# Designing a minibinder against a helix-turn-helix protein

How can one binder cover greasy helical surfaces while accommodating charged side chains and exposed loop backbone? That is the problem posed by this helix-turn-helix domain-containing protein from Alicyclobacillaceae.

Target: MTDELLDFKQAAEFLRVSDKVLMKLLQEENVPARKIGNQWRFSKQALINWIAEGNSRDYTKKMRDDT

Starting 94-residue minibinder: SDLNTLRGRMQDIIGMAEQTFNASEEEQEKEFEEVFGGASIKMLELFRDAAHSEAMPLVIKQKFGKKGVRFLKLLAPFLDRLLAKKKAEAAAAQ

A model of the two together, with the target as the first chain:
């Protein structure tokens, strides 16, 4: 099965984050990625799964009541 | 204070979709107003960006199918309108 690989700029666009935010996620190892040589590569499906793994806890509560 | 992350905002949208993706558009928009109506401009900008990402429809479709995508297509423009309304209200109050 062929998985689509994104480079750094493509991943930032896919996730709609700034380069700074994505670099921070990479430094903290909080985003699935692989470094090939001197370049980052991201599996599109791994990014989708990474987002989808989140807590599906009841989030129907109003957002204005931060703790 | 908490750091708002991309993943967290997308996961919040996923949770809303799970609760309401089968509901009518009218019911979904009522829920959107209840959830987001009191949110800060900064919080709304984060959700707007999450809702408009290329990743979001793919994640939502994977979990909830076509009705999830329909939910997202309703949510994204709602956030655009609400954010514009709140920015206009803030400008008028200054």
């Amino acid at each position: 099965m062929t998985d689509e690989l994104l480079d750094f700029k493509q991943a930032a666009e896919f996730l709609r984050v700034s380069d700074k935010v994505l670099m921070k996620l990479l430094q903290e190892e909080n985003v699935p990625a692989r470094k090939i040589g001197n370049q980052w590569r991201f599996s599109k499906q791994a990014l989708i799964n990474w987002i989808a793994e989140g807590n599906s806890r009841d989030y129907t509560k109003k957002m204005r009541d931060d703790t | 204070s908490d750091l708002n992350t991309l993943r967290g905002r997308m996961q919040d949208i996923i949770g809303m979709a799970e609760q309401t993706f089968n509901a009518s558009e009218e019911e979904q928009e009522k829920e959107f107003e209840e959830v987001f109506g009191g949110a800060s401009i900064k919080m709304l900008e984060l959700f707007r960006d999450a809702a408009h990402s290329e990743a979001m429809p793919l994640v939502i479709k994977q979990k909830f199918g076509k009705k999830g995508v329909r939910f997202l297509k309703l949510l994204a423009p709602f956030l655009d309108r609400l954010l514009a309304k709140k920015k206009a209200e803030a400008a008028a109050a200054q």

All structures and binding effects here are computed predictions, not experimental findings. Mutations are made in the binder, and each mutant is compared with the parent sequence, the best design so far.

## Q19V+F47L+L58F

Binder Gln19 has no steady partner, Phe47 touches target Met63, and Leu58 touches target Phe14 and Ile48. Is this mutant better, worse or the same?

Prediction: Worse. No reliable pose emerges, and no single mutation can be blamed.

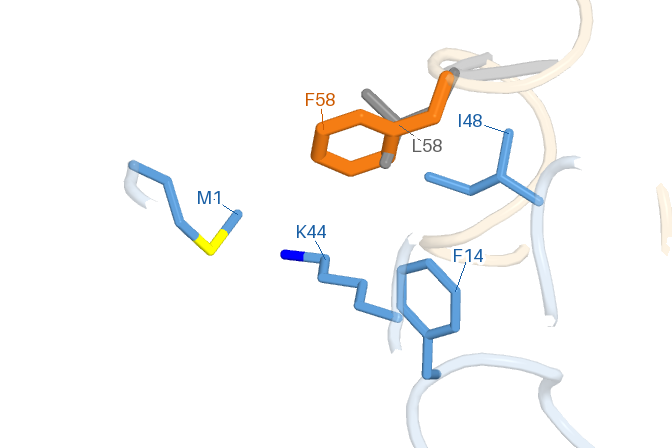
L58F (old side chain gray, new orange) with target Met1, Phe14, Lys44 and Ile48 (blue). Only one of the repeated predictions is pictured each time, with dashes for its possible hydrogen bonds; the description keeps to bonds found in a majority of the models.

## M10F+V35T+H52Y

Binder Met10, Val35 and His52 touch target Ile51, Met63 and Arg16, respectively. Do these mutations favor or disfavor binding?

Prediction: They favor it, and this becomes the parent sequence. Those contacts persist, while binder Phe10 and Ser53 reach target Leu15. Broader nonpolar coverage may help, though no mutation is isolated.

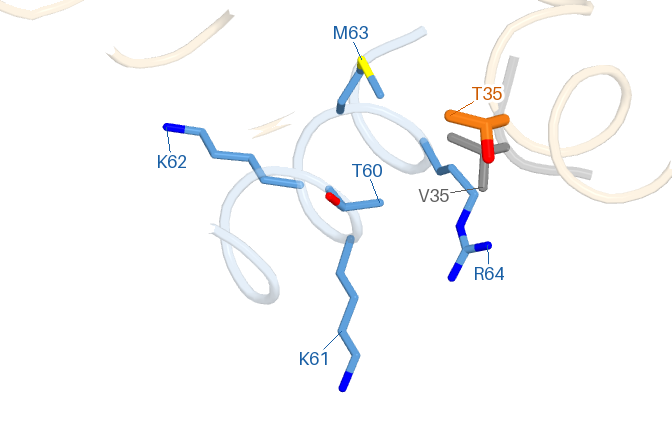
V35T with target Thr60 through Arg64.

## D49N

Binder Asp49, in helix 3, forms a salt bridge with target Arg16. What does D49N do to affinity?

Prediction: Reduces it. Neutral Asn49 only grazes target Arg16, suggesting that the charge pair helps in this parent sequence.

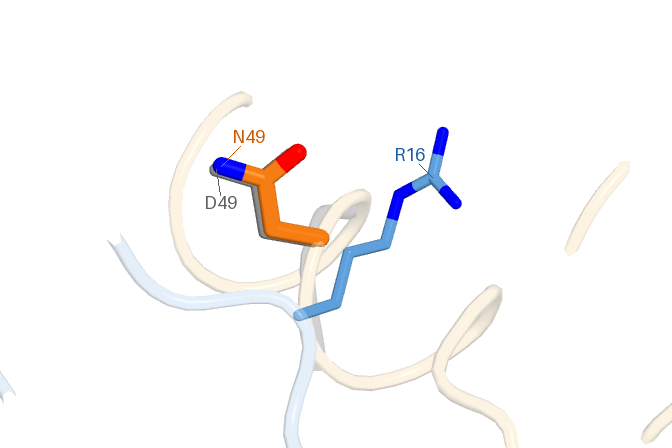
D49N with target Arg16.

## L58R

Binder Leu58, in helix 4, rests against target Phe14 and Ile48. Is L58R an improvement?

Prediction: No, a large step backward. The binder cannot be placed reliably, perhaps because a charged side chain suits this greasy patch poorly.

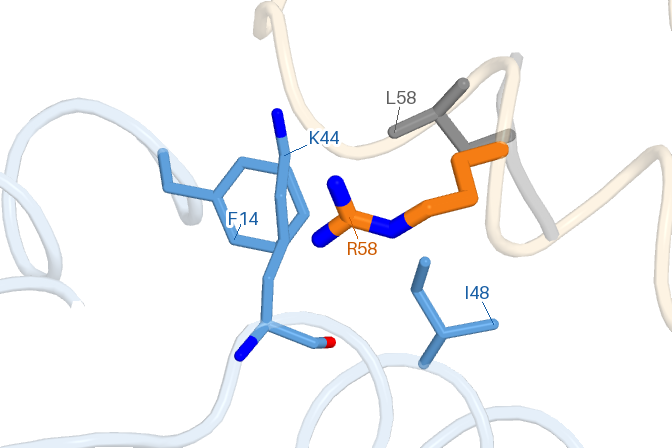
L58R laid onto the earlier pose, with target Phe14, Lys44 and Ile48.

## F10H+L58I

Binder Phe10 covers target Leu15 and Ile51, while Leu58 meets target Phe14 and Ile48. Do these mutations make a better binder?

Prediction: No, a far worse one. Binder Ile58 keeps its partners, but His10 loses target Leu15, and binder Arg9 nears the like-charged target Lys62. The more polar ring may be responsible, although L58I could contribute.

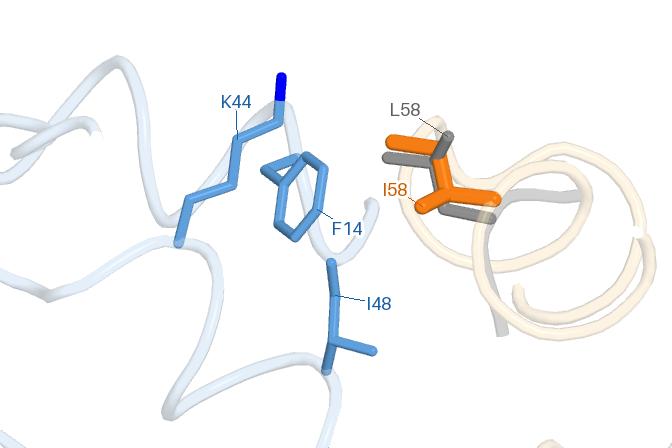
L58I with target Phe14, Lys44 and Ile48.

## D12Y

Binder Asp12, in helix 1, only brushes target Tyr59 and Met63. Does D12Y impair binding?

Prediction: No, it improves binding and is carried forward. Tyr12 lies against target Tyr59, Thr60 and Met63 and hydrogen-bonds to the Thr60 backbone. Binder Glu31 also gains contact with target Lys61. The large ring probably helps anchor this target loop.

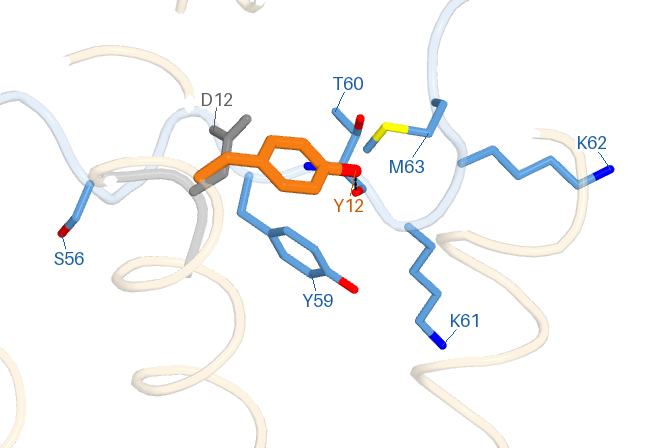
D12Y with target Ser56 and Tyr59 through Met63.

## T35N+S53Y+E54W

Binder Thr35 hydrogen-bonds to target Tyr59 and the backbone of Lys61 and Met63. In a binder loop, Ser53 touches target Leu15 and Glu54 pairs backbones with target Phe14. Is this mutant better, worse or the same?

Prediction: Far worse. With no dependable pose, disrupted hydrogen bonds and crowding by the new rings are only possible explanations.

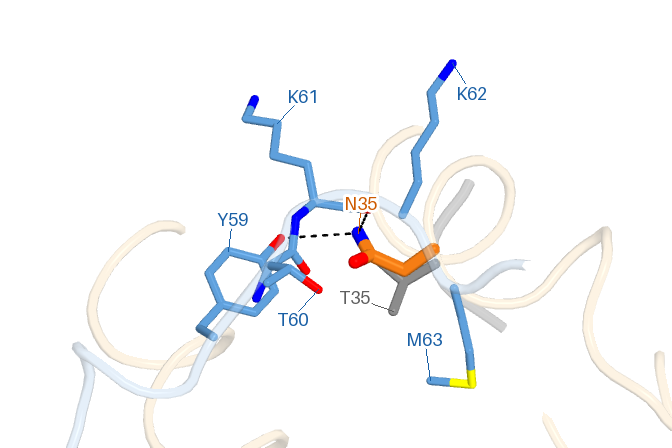
T35N with target Tyr59 through Met63.

## E31R+E54R+L58M

Binder Glu31 hydrogen-bonds to target Tyr59 and forms a salt bridge with Lys61. Binder Glu54 and Leu58 touch target Phe14, the latter also reaching Ile48. Do these mutations favor or disfavor binding?

Prediction: Neither, so the parent sequence stays. Arg31 disengages, Arg54 keeps the backbone bond to target Phe14, and Met58 adds target Lys44. New bonds from binder Tyr12 to the target backbone may offset the losses.

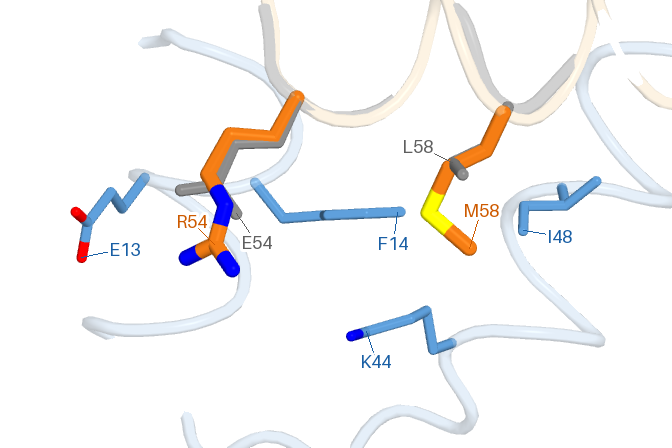
L58M and E54R with target Glu13, Phe14, Lys44 and Ile48.

## T5K+Y12Q+E31Y

Binder Thr5 touches target Glu29, while Tyr12 and Glu31 hold the target loop around Tyr59. What do these mutations do to affinity?

Prediction: Reduce it greatly. The pose shifts and none of the new residues makes steady contact. Releasing the loop is a likely cause.

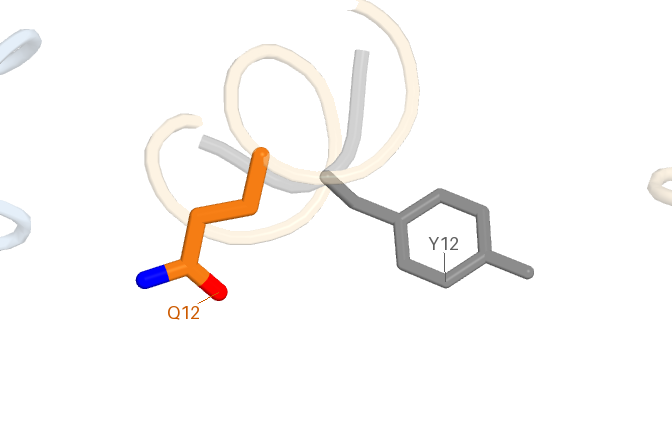
Y12Q with the old binder laid onto the new pose and no target residue close enough to draw.

## E31K+F47Y+A55R

Binder Glu31 engages target Tyr59 and Lys61, Phe47 touches target Met63, and Ala55 pairs backbones with target Phe14. Is this mutant an improvement?

Prediction: No, a major step backward, with no trustworthy pose. Positive charges near target Lys61 and the nonpolar Phe14 patch may both be unfavorable.

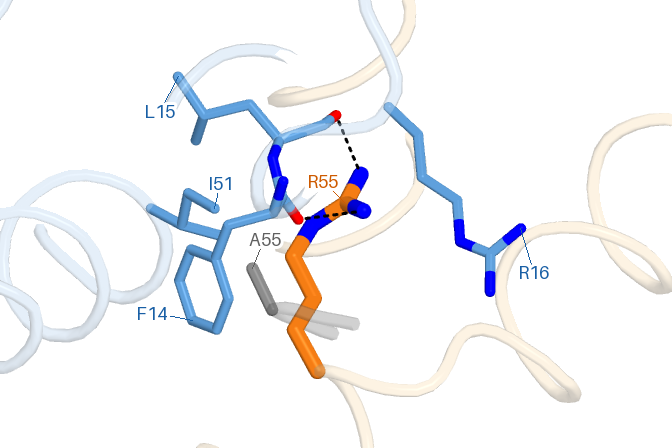
A55R with target Phe14, Leu15, Arg16 and Ile51.

## F47D

Binder Phe47, in helix 3, leans on target Met63. Does F47D make a better binder?

Prediction: No, a worse one. Asp47 gains a salt bridge with target Arg64, but binder Tyr12 loses its contact with target Met63 and its bond to Thr60. The charge pair apparently cannot replace packing around the methionine.

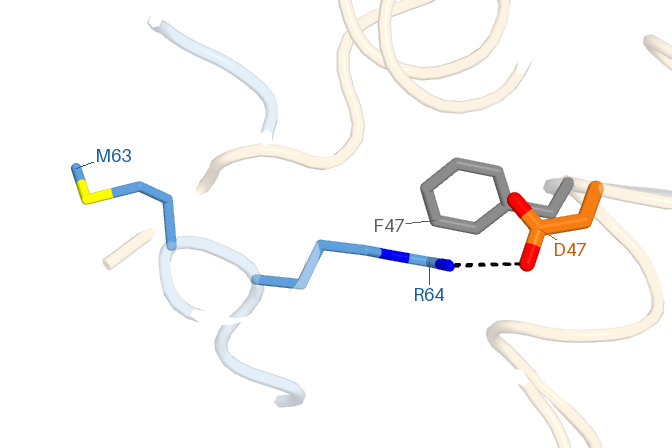
F47D with target Met63 and Arg64.

## M16G+Q62L

Binder Met16 touches target Tyr59, and Gln62 hydrogen-bonds to target Gln45. Do these mutations impair binding?

Prediction: Yes, severely. The pose moves, Gly16 loses contact, and Leu62 merely skims target Ile48, Asn49 and Ala52. Either lost interaction could matter, and glycine may also loosen helix 1.

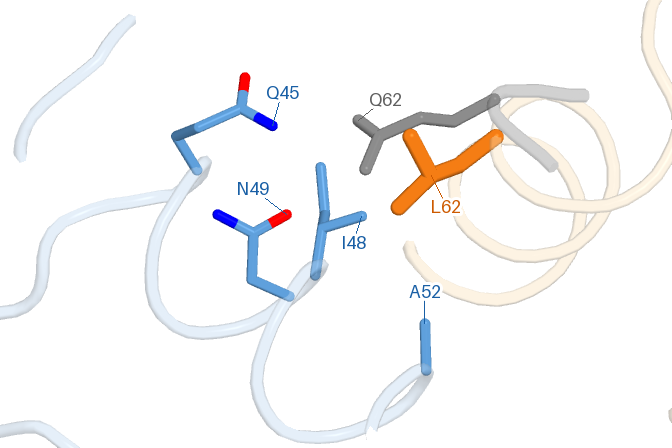
Q62L with target Gln45, Ile48, Asn49 and Ala52.

## I14N+A55F

Binder Ile14 grazes target Ile51 and Ala52, while Ala55 sits against target Phe14. Is this mutant better, worse or the same?

Prediction: Worse. Asn14 remains peripheral and Phe55 adds target Leu15, Leu47, Ile48 and Ile51, but binder Gln11 loses its bond to the target Ile51 backbone. The ring may be too bulky, or asparagine may destabilize helix 1; the contacts do not settle it.

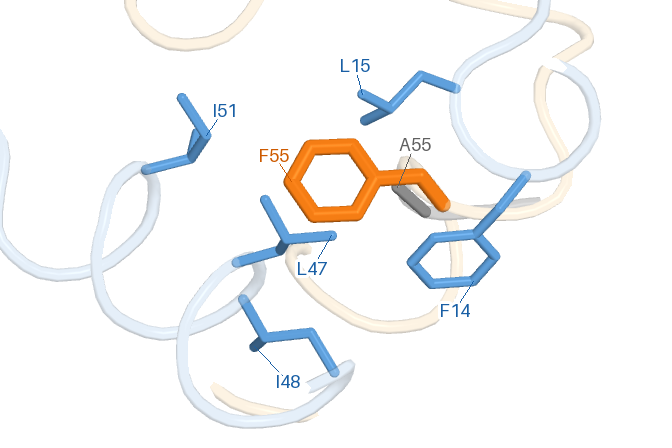
A55F with target Phe14, Leu15, Leu47, Ile48 and Ile51.

## R7L+F47W+A55E

Binder Arg7 lies against target Trp50 and bonds to its backbone. Binder Phe47 and Ala55 touch target Met63 and Phe14, respectively. Do these mutations favor or disfavor binding?

Prediction: They strongly disfavor it. No convincing pose forms. A lost hydrogen bond, added bulk or a buried charge could each contribute.

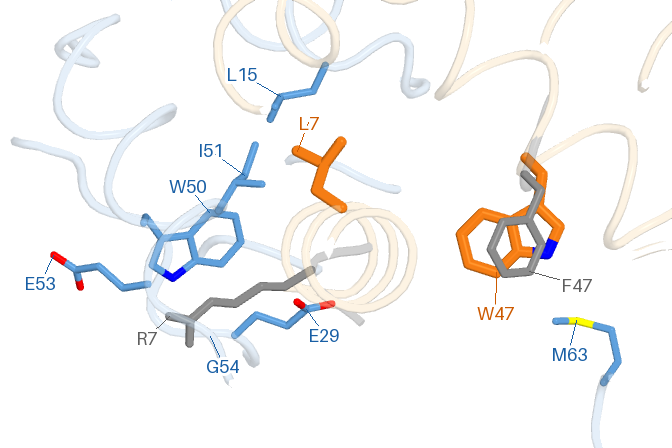
R7L and F47W laid onto the earlier pose, with target residues including Trp50, Ile51 and Met63.

## R7W

Binder Arg7, in helix 1, both touches and hydrogen-bonds to target Trp50. What does R7W do to affinity?

Prediction: Reduces it sharply. Trp7 contacts target Leu15, Val17, Leu25, Trp50 and Ile51, but the hydrogen bond disappears and the binder shifts. The extra packing seemingly costs the original alignment.

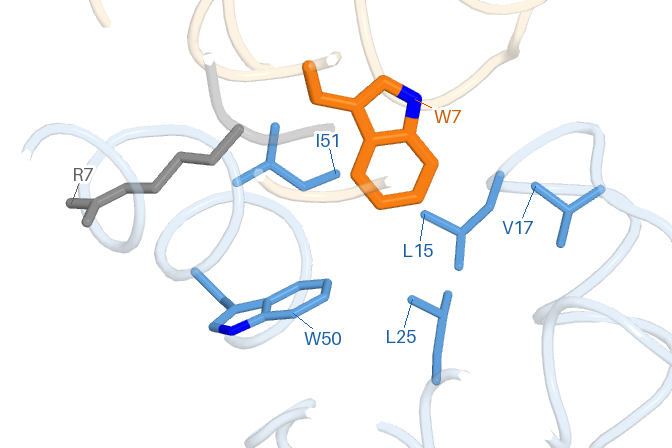
R7W with target Leu15, Val17, Leu25, Trp50 and Ile51, the old binder laid onto the new pose.

## L6V+A55V

Binder Leu6 touches target Leu15, Val17 and Leu25, and its backbone bonds to target Glu29. Binder Ala55 meets target Phe14. Is this mutant an improvement?

Prediction: Yes, and it becomes the parent sequence. Val6 retains target Val17 and Leu25. Val55 keeps its backbone bond to target Phe14 and adds Leu15, Ile48 and Ile51. Modest extra bulk plausibly fills this patch, though neither mutation is tested alone.

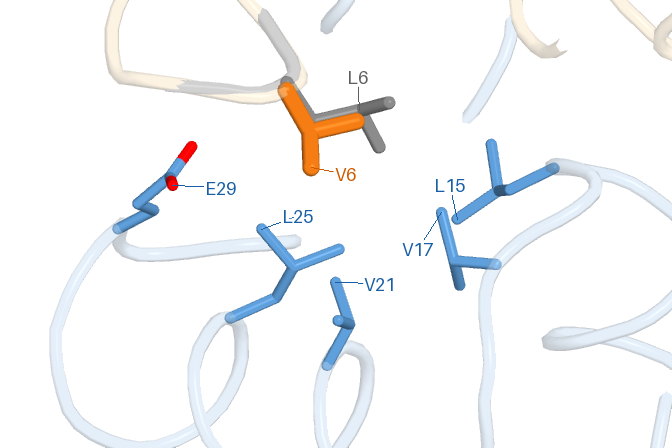
L6V with target Leu15, Val17, Val21, Leu25 and Glu29.

## D49N+S53A

Binder Asp49 pairs with the charge of target Arg16, and Ser53 touches target Leu15. Do these mutations make a better binder?

Prediction: No, it is about the same, and the parent sequence stays. Both positions keep their partners, but the salt bridge goes. Alanine may compensate, or the bridge may matter less in this background.

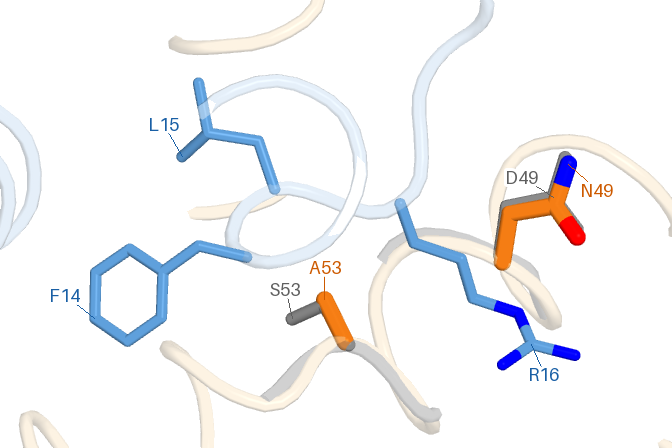
S53A and D49N with target Phe14, Leu15 and Arg16.

## R7W with Val6 and Val55 present

Binder Arg7 still rests on target Trp50 and bonds to its backbone. Does R7W impair binding here?

Prediction: Yes, binding is impaired. Trp7 touches target Leu15, Trp50 and Ile51 in a shifted pose without that bond, again suggesting that arginine helps position the binder.

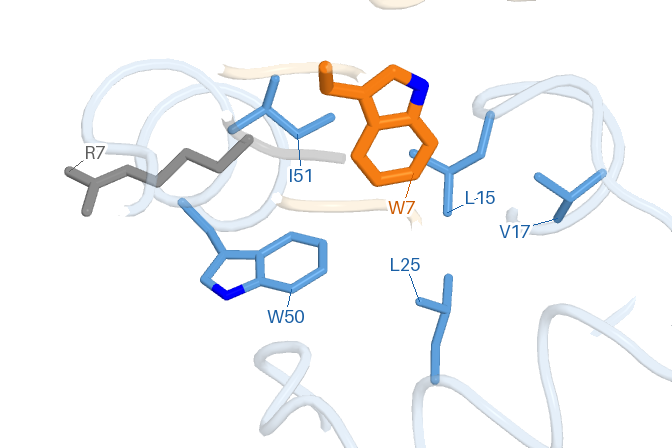
R7W with target Leu15, Val17, Leu25, Trp50 and Ile51, the old binder overlaid on the new pose.

## What this target wants from a binder

The best design carries L6V+M10F+D12Y+V35T+H52Y+A55V. It is predicted to bind far better than the start, with a confidently modelled interface.

Final sequence: SDLNTVRGRFQYIIGMAEQTFNASEEEQEKEFEETFGGASIKMLELFRDAAYSEVMPLVIKQKFGKKGVRFLKLLAPFLDRLLAKKKAEAAAAQ

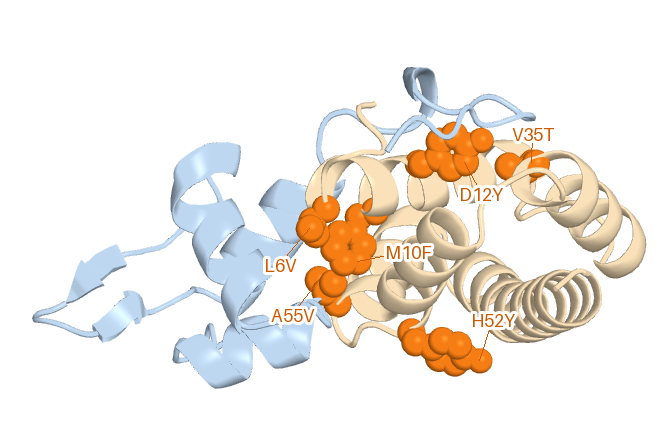
The final complex, with the target pale blue, the binder pale orange and side chains that differ from the start as orange spheres.

The predictions favor nonpolar coverage of target Phe14, Leu15, Val17, Ile48 and Ile51, supplied by an aromatic ring at binder position 10 and aliphatic side chains at 6, 55, 58 and 59. Along the target loop from Tyr59 to Met63, they favor aromatic packing from binder Tyr12 and Phe47, with hydrogen bonds from Tyr12 and Thr35. Of the retained mutations, only D12Y shows its benefit alone.

They also favor keeping binder Arg7 bonded to the target Trp50 backbone and, less firmly, an acid at binder position 49 beside target Arg16. The clearest things to avoid in the binder are arginine at 58, aspartate at 47 and tryptophan at 7, where wider contact does not bring better predicted binding.